The surface covered by this binder was a mixed one: greasy patches from a loop and a strand, a charged and polar stretch of helix beside them, and a run of exposed loop backbone along one edge. It belonged to the sulfur carrier subunit of molybdopterin synthase from Planctomycetota, a small protein that supplies sulfur for making the molybdenum cofactor. The binder was a nanobody, a single antibody domain that reaches its target mainly through three loops, CDR1, CDR2 and CDR3. Every structure and every binding effect described here was calculated; none was measured in the laboratory.

Target sequence: MGRVADEGIMLQVKLFAQARQLAGSTQIELPWSDGQNVSRLKTELGQRCPALVPLIPSLLVAINNVYAANEAEIRCSDEVACFPPVSGG

Starting nanobody sequence: EVQLQASGGGLVQAGGSLRLSCAASGSGISVDLWAWYRQSPGKERELVAKSVGGTTTYADSVKGRFTISNDAAKNTVDLQMNSLKPEDTAVYYCNAEVRIRYGGRVDIYDVWGQGTQVTVSS

Co-folded model of the target and the binder:
């Protein structure tokens, strides 16, 4: 287990579809620390990229290609991806 | 697996109109993003129109003349091209970002159609 550092570990967060369009980037780097989870990731994502804020309440997050709940823990080595809700029409 | 089939191209006089259509085949798929690109000989492929999350985006050269629309129930996207100019002559490609869910897993595919020729004569 690596130590927690304010400037040491960055999490790469991939963005798809509407999330990518609003952010203007295919991915965003966010600081990682022990105890990181999807709920905190969403909060930090909105702070880092205000353009995403309207999408965040409905944003789906996958950890290593598996959809994850807000309480799911994110490890520093995980692959994190964000998706808009599935469009019905 | 997932395929895009584009249609509706052809030859038209300057000032005329054409409508391109593209359909995604495959069960259990969701299309998160639709786009139309075009490529003229000797030039790089360029974005023409994009539809994602109910928001549409257009290249400056086609704004006001082209309209993108999609039908989620049919997994189709259309490009209505009005007031066509010889400069619009190109092969037009549809593109989609497709999401497939397997239980709790999710996979994303970037899928391209084979293209359809649009020729605008003066």

Residues were numbered sequentially along each chain. In the starting model, CDR3 did most of the work. The binder's Glu97 formed a salt bridge with the target's Arg20 and hydrogen-bonded to the backbone of Ala17. Binder Val106 paired backbone to backbone with target Asn65 and also rested against Tyr67 and Phe83, while binder Ile108 sat against Phe16 and Phe83. Binder Arg99 hydrogen-bonded to Tyr67 and to the backbone of Pro84. From the other loops, Asp32 in CDR1 and Val52 in CDR2 leaned on the helix side, around Ala17, Gln18 and Gln21. Each variant below was built on the current lead, which at first was this starting design.

The first variant combined Thr55Tyr in CDR2 with Gly104Ile in CDR3. The calculation placed it level with the current lead, which was kept. Thr55 had made only slight contact with target Gln21, whereas Tyr55 lay against Gln18 and Leu22. Ile104 kept the backbone pairing with Tyr67 and added contact with Val66. The extra contact brought no predicted gain, and the contacts did not show why.

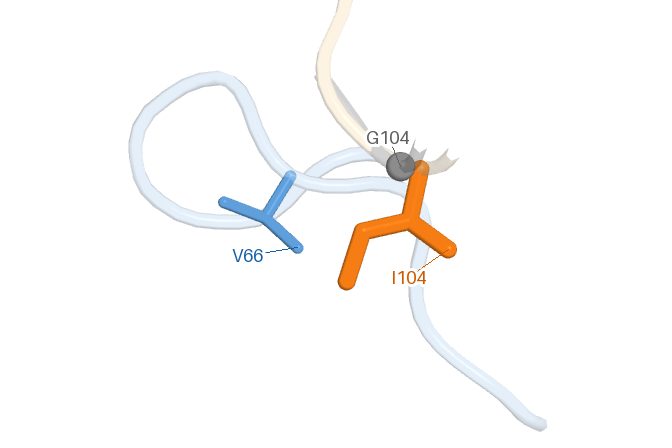
Close-up of Gly104Ile near target Val66, with the old side chain in gray, the new one in orange and the target's residue in blue. Throughout, dashed lines are the polar contacts of just the one model drawn; some don't hold up in repeat predictions, and the text doesn't count them.

The next variant changed two CDR3 residues, Arg99Leu and Val106Met. It ranked far lower than the current lead, which stayed in place. Arg99 had bonded to Tyr67 and the Pro84 backbone and touched Phe83 and Val86; Val106 had held the edge at Asn65. The model of the variant was too uncertain to say which of these contacts survived, and with both residues changed at once, the large predicted loss could not be assigned to either.

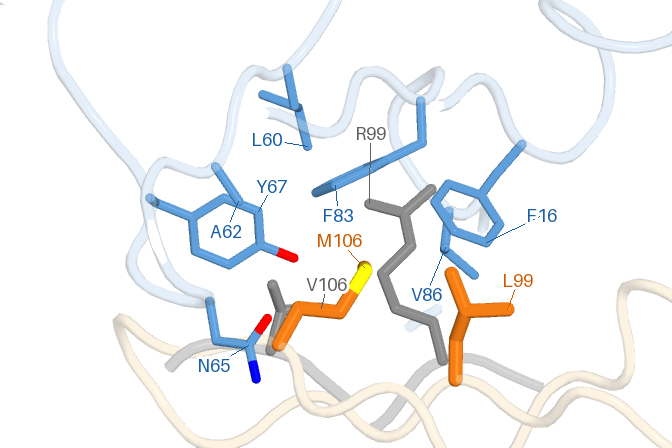
Close-up of Arg99Leu and Val106Met, with target residues Phe16, Leu60, Ala62, Asn65, Tyr67, Phe83 and Val86.

Asp107Gly was then tried alone, in CDR3. Predicted binding was much weaker, and the current lead was retained. Asp107 had only grazed target Asn65, so the visible contact was small for so large an effect. One possible reason is that the acidic side chain was a suitable polar neighbor for Asn65, and glycine has no side chain to offer. The variant's own placement was not reliable enough to test that idea.

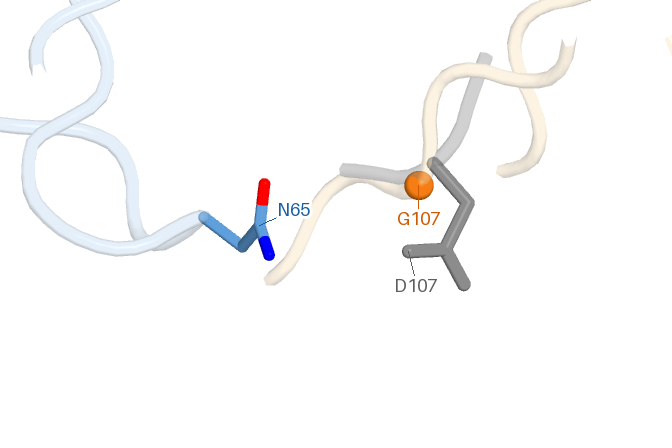
Close-up of Asp107Gly beside target Asn65.

In CDR2, Gly53Gln was a single substitution at a residue that had just brushed target Gln18. It was predicted to bind about as well as the current lead, and was not carried forward. Gln53 reached Ala17, Pro84 and Ser87, a clear increase in contact. More contact did not mean stronger predicted binding here, and the model gave no reason for the balance.

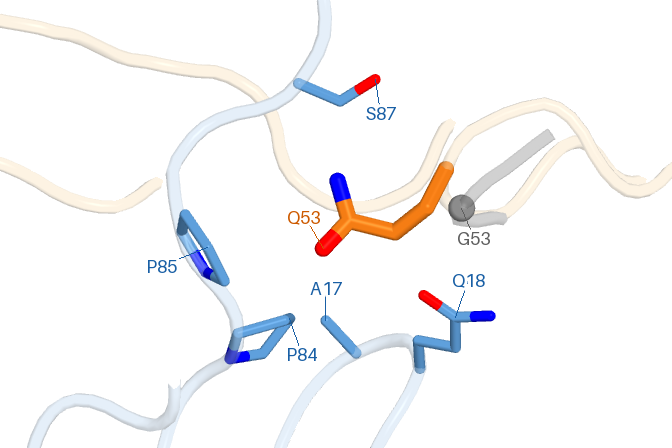
Close-up of Gly53Gln, with target residues Ala17, Gln18, Pro84, Pro85 and Ser87.

Another pair joined Val52Gly in CDR2 to Arg101Lys in CDR3. The calculation disfavored it, and the lead did not change. Val52 had rested on Ala17, Gln18 and Gln21, and Arg101 had lain along Tyr67. Glycine has no side chain with which to cover the helix, which may have contributed to the predicted loss, but Arg101Lys came with it and the new contacts could not be read with confidence.

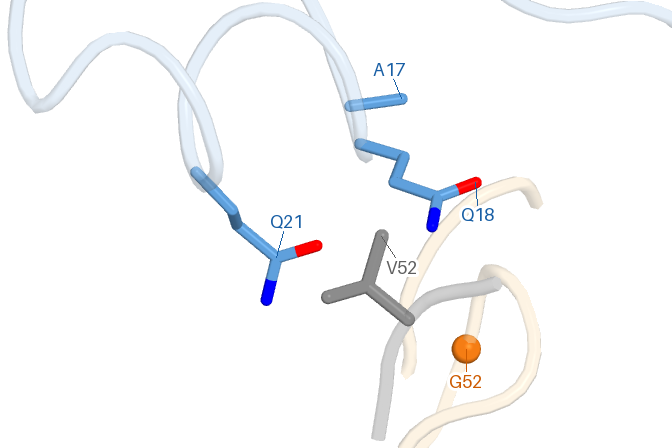
Close-up of Val52Gly, with target residues Ala17, Gln18 and Gln21.

Position 53 came up again with Gly53Pro, on its own. This substitution was predicted to diminish binding, so glycine remained in the current lead. Pro53 made a hydrogen bond from its backbone to Gln18 and touched Ser87. Nearby, Thr55 gained contact with Gln21 while Val52 lost its own. The gains and losses looked roughly balanced, so the contacts alone did not explain the lower rank.

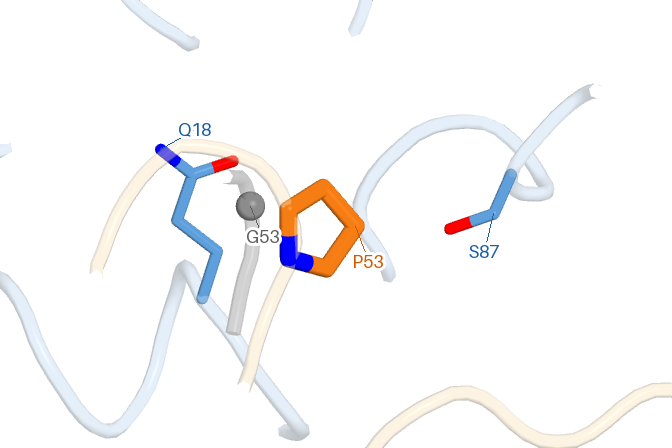
Close-up of Gly53Pro, with target residues Gln18 and Ser87.

Asp32Val in CDR1 was paired with Arg105Lys in CDR3. A large predicted loss followed, and the current lead was kept. Asp32 had lain against Ala17, and Arg105 had been only lightly in contact with Asn64, Asn65 and Val66. Neither role looked large, the variant could not be placed reliably, and the pair left open which substitution mattered.

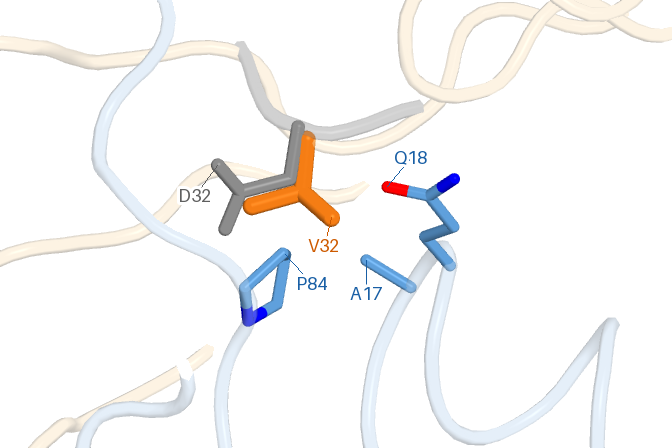
Close-up of Asp32Val, with the variant laid onto the earlier design's pose and target residues Ala17, Gln18 and Pro84 drawn.

The following variant carried Arg101Tyr and Arg105Leu, both in CDR3. It ranked far below the current lead and was set aside. Arg101 had covered part of Tyr67, while Arg105 had sat loosely by Asn64, Asn65 and Val66. Together the substitutions removed two positive charges, but whether that caused the loss could not be judged: the modelled position was unsure, and neither change was tested separately.

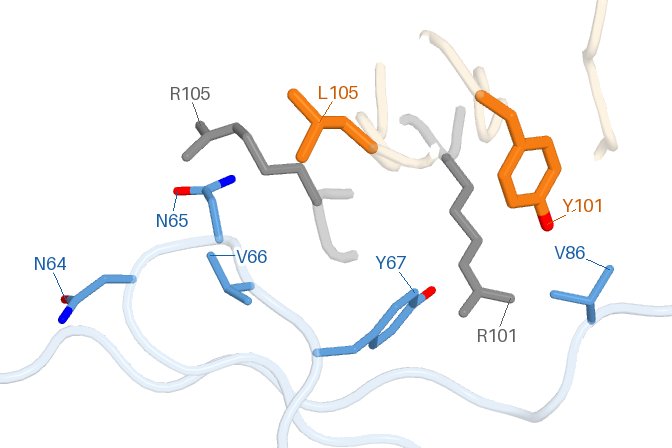
Close-up of Arg101Tyr and Arg105Leu, with the variant laid onto the earlier design's pose and target residues Asn64, Asn65, Val66, Tyr67 and Val86 drawn.

Arg101Glu reversed the charge at the same position, with nothing else altered. The calculation favored it, and it became the current lead. Glu101 kept the contact with Tyr67 that Arg101 had made and added a hydrogen bond to it, while binder Arg105 now settled against Val66. The new polar bond to the tyrosine probably accounted for at least part of the gain.

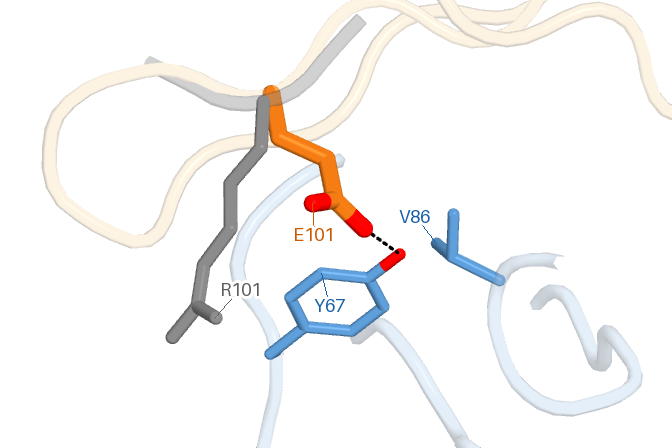
Close-up of Arg101Glu, with target residues Tyr67 and Val86.

On top of Glu101, a variant added Leu33Ile in CDR1 and Gly53Gln in CDR2. Predicted binding was stronger, and both substitutions entered the current lead. Leu33 had only skimmed Arg20, whereas Ile33 rested on Ala17. Gln53 touched Ala17 and Pro84 and hydrogen-bonded to the backbone of Gln18 and Pro85, and binder Ser30 gained contact with Val86. A long polar side chain suits exposed backbone, which may have helped. Still, Gly53Gln had been neutral in the starting design, and Leu33Ile was not tested alone, so the gain belonged to the pair.

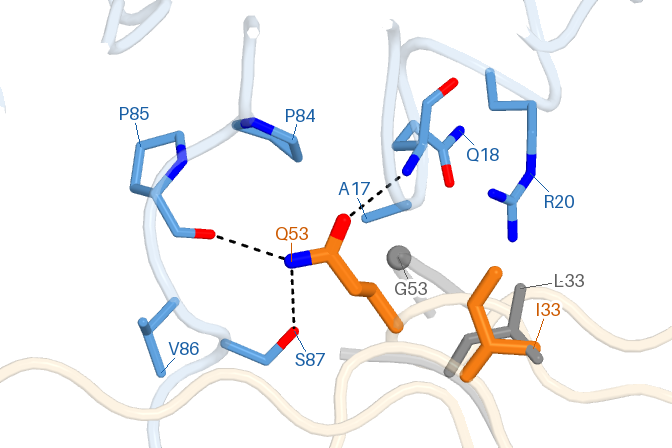
Close-up of Leu33Ile and Gly53Gln, with target residues Ala17, Gln18, Arg20, Pro84, Pro85, Val86 and Ser87.

Ile33Asp and Glu101Met then altered two of the lead's newer residues. The variant ranked lower, and the lead stood. Asp33 formed a salt bridge with Arg20, and Met101 touched Tyr67 and Val86. Against that, the hydrogen bond from Glu101 to Tyr67 was gone, Val52 left Gln18, and Glu97 lost both Phe16 and its bond to the Ala17 backbone. A likely reading is that the new salt bridge did not repay these losses, though the two substitutions could not be separated.

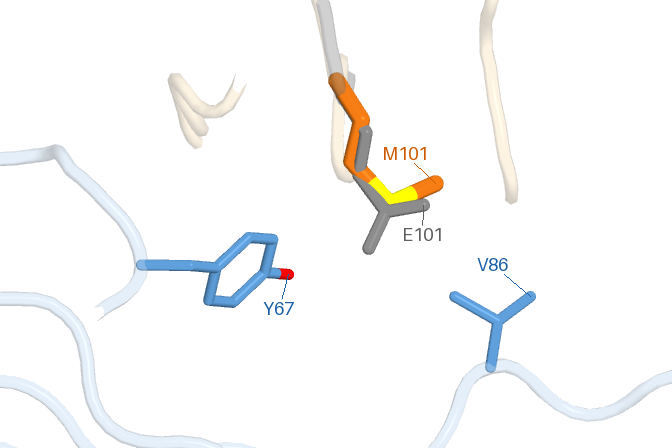
Close-up of Glu101Met, with target residues Tyr67 and Val86.

Arg99Phe and Ile100Val were neighbors in CDR3. Together they were predicted to diminish binding greatly, and neither was kept. Arg99 had held Tyr67 and the Pro84 backbone by hydrogen bonds, which a phenylalanine side chain cannot replace. Ile100 had no steady contact with the target. The missing bonds were a possible cause, but the variant's placement was too doubtful to settle it.

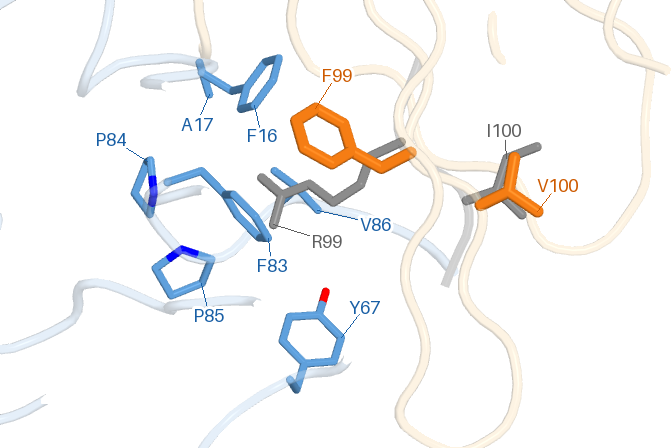
Close-up of Arg99Phe and Ile100Val, with target residues Phe16, Ala17, Tyr67, Phe83, Pro84, Pro85 and Val86.

Val106Ala and Asp107Tyr came next, side by side in CDR3. The predicted loss was again large, and the current lead held. Val106 had touched Asn65, Tyr67 and Phe83 as well as pairing along the backbone, and Asp107 by now hydrogen-bonded to Asn65. Alanine is smaller and would cover less of the greasy surface, a plausible part of the loss, but the pair hid the separate effects and the new contacts were unclear.

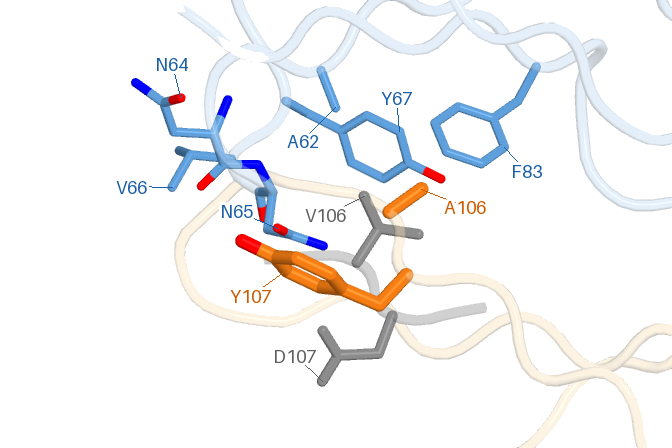
Close-up of Val106Ala and Asp107Tyr, with the variant laid onto the earlier design's pose and target residues Ala62, Asn64, Asn65, Val66, Tyr67 and Phe83 drawn.

Ile100Val was also tried by itself. It made no appreciable difference to predicted binding, and isoleucine was kept. Neither side chain had a steady contact with the target, which fits the flat result.

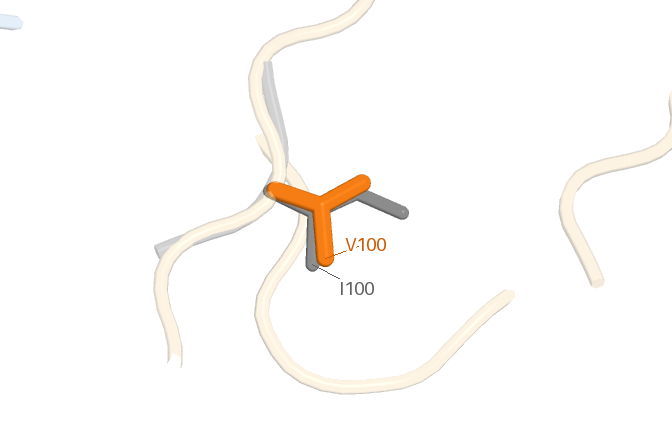
Close-up of Ile100Val, where no target residue was close enough to be drawn.

Lys50Gly in CDR2 was combined with Arg99Phe in CDR3. This pair ranked higher than the current lead and replaced it. Lys50 had made no steady contact, and Gly50 came only faintly near Gln21. Phe99 gave up the hydrogen bonds of Arg99 but lay among Phe16, Phe83 and Val86, where an aromatic side chain plausibly suited the greasy surroundings. The whole binder also shifted: Trp34 formed a backbone hydrogen bond to Gln21 and Leu47 reached Gln21 and Gly24, while Ser30, Asp32 and Val52 each lost a contact. Arg99Phe had fared badly beside Ile100Val, a substitution that was neutral alone, so its effect seemed to depend on its company. Lys50Gly may have mattered, but it was never isolated.

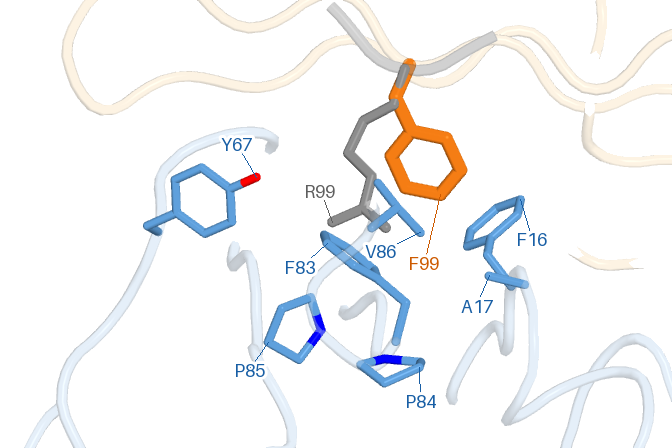
Close-up of Arg99Phe, with target residues Phe16, Ala17, Tyr67, Phe83, Pro84, Pro85 and Val86.

Ile33His and Ala35Leu, both in CDR1, were tested on this new lead. The calculation strongly disfavored them, and the lead was unchanged. His33 turned from Ala17 to Val86, and Leu35 pressed against Gln21, where Ala35 had made only light contact. Thr57 gained a hydrogen bond to Gln21, but the backbone bonds from Trp34 and Ser51 to that residue were lost, as was Leu47's contact with Gly24. The bulkier leucine may have disturbed this closely fitted region, though histidine could have contributed too.

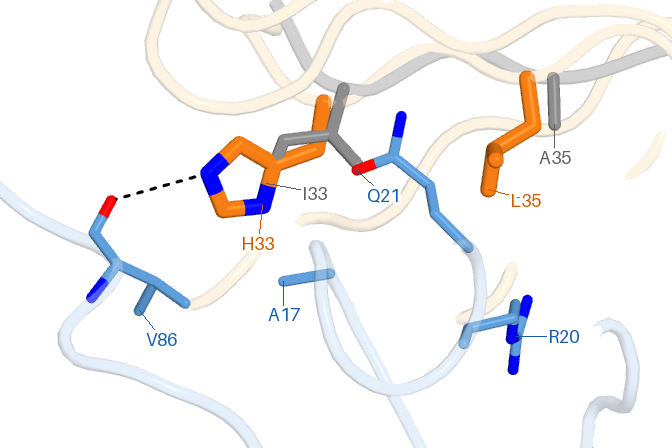
Close-up of Ile33His and Ala35Leu, with target residues Ala17, Arg20, Gln21 and Val86.

The best design overall was therefore the one that introduced Lys50Gly and Arg99Phe, on top of Leu33Ile, Gly53Gln and Arg101Glu. Its predicted binding was far stronger than that of the starting nanobody.

Best design sequence: EVQLQASGGGLVQAGGSLRLSCAASGSGISVDIWAWYRQSPGKERELVAGSVQGTTTYADSVKGRFTISNDAAKNTVDLQMNSLKPEDTAVYYCNAEVFIEYGGRVDIYDVWGQGTQVTVSS

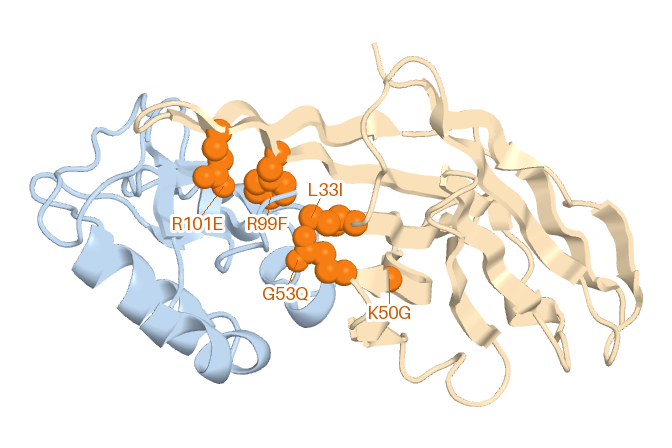
The whole complex of the best design, with the target in pale blue, the binder in pale orange and the side chains that differ from the start as orange spheres.

What did this target want from a binder? The predictions favored a CDR3 that met each part of the surface in kind. Near Arg20 the modelled interface used acids, Glu97 and Asp110, neither of which was varied. Against Phe16, Phe83 and Val86 it used greasy side chains: Ile108, also never varied, and Phe99, which was favored only alongside Gly50. Position 101 gave the clearest gain, with glutamate preferred to arginine for its bond to Tyr67; lysine, tyrosine and methionine there all appeared in variants that ranked lower, each with a second substitution.

Along the edge at Asn65, the predictions favored keeping Val106 and Asp107. Losing Asp107 alone was costly, while the evidence for Val106 came only from pairs. Arg105 also looked worth keeping, with the same doubt. On the helix side, Val52 and a greasy Ile33 covered Ala17, and the small Ala35 left room near Gln21, but all the evidence at these positions came from combined changes. At position 53, glutamine was neutral at first and later part of a winning pair, whereas proline was disfavored.

The things to avoid, on these predictions, were proline at 53, removal of the acid at 107, and the assumption that added contacts mean stronger binding. Position 100, which faced no steady partner, was a poor place to look for improvement.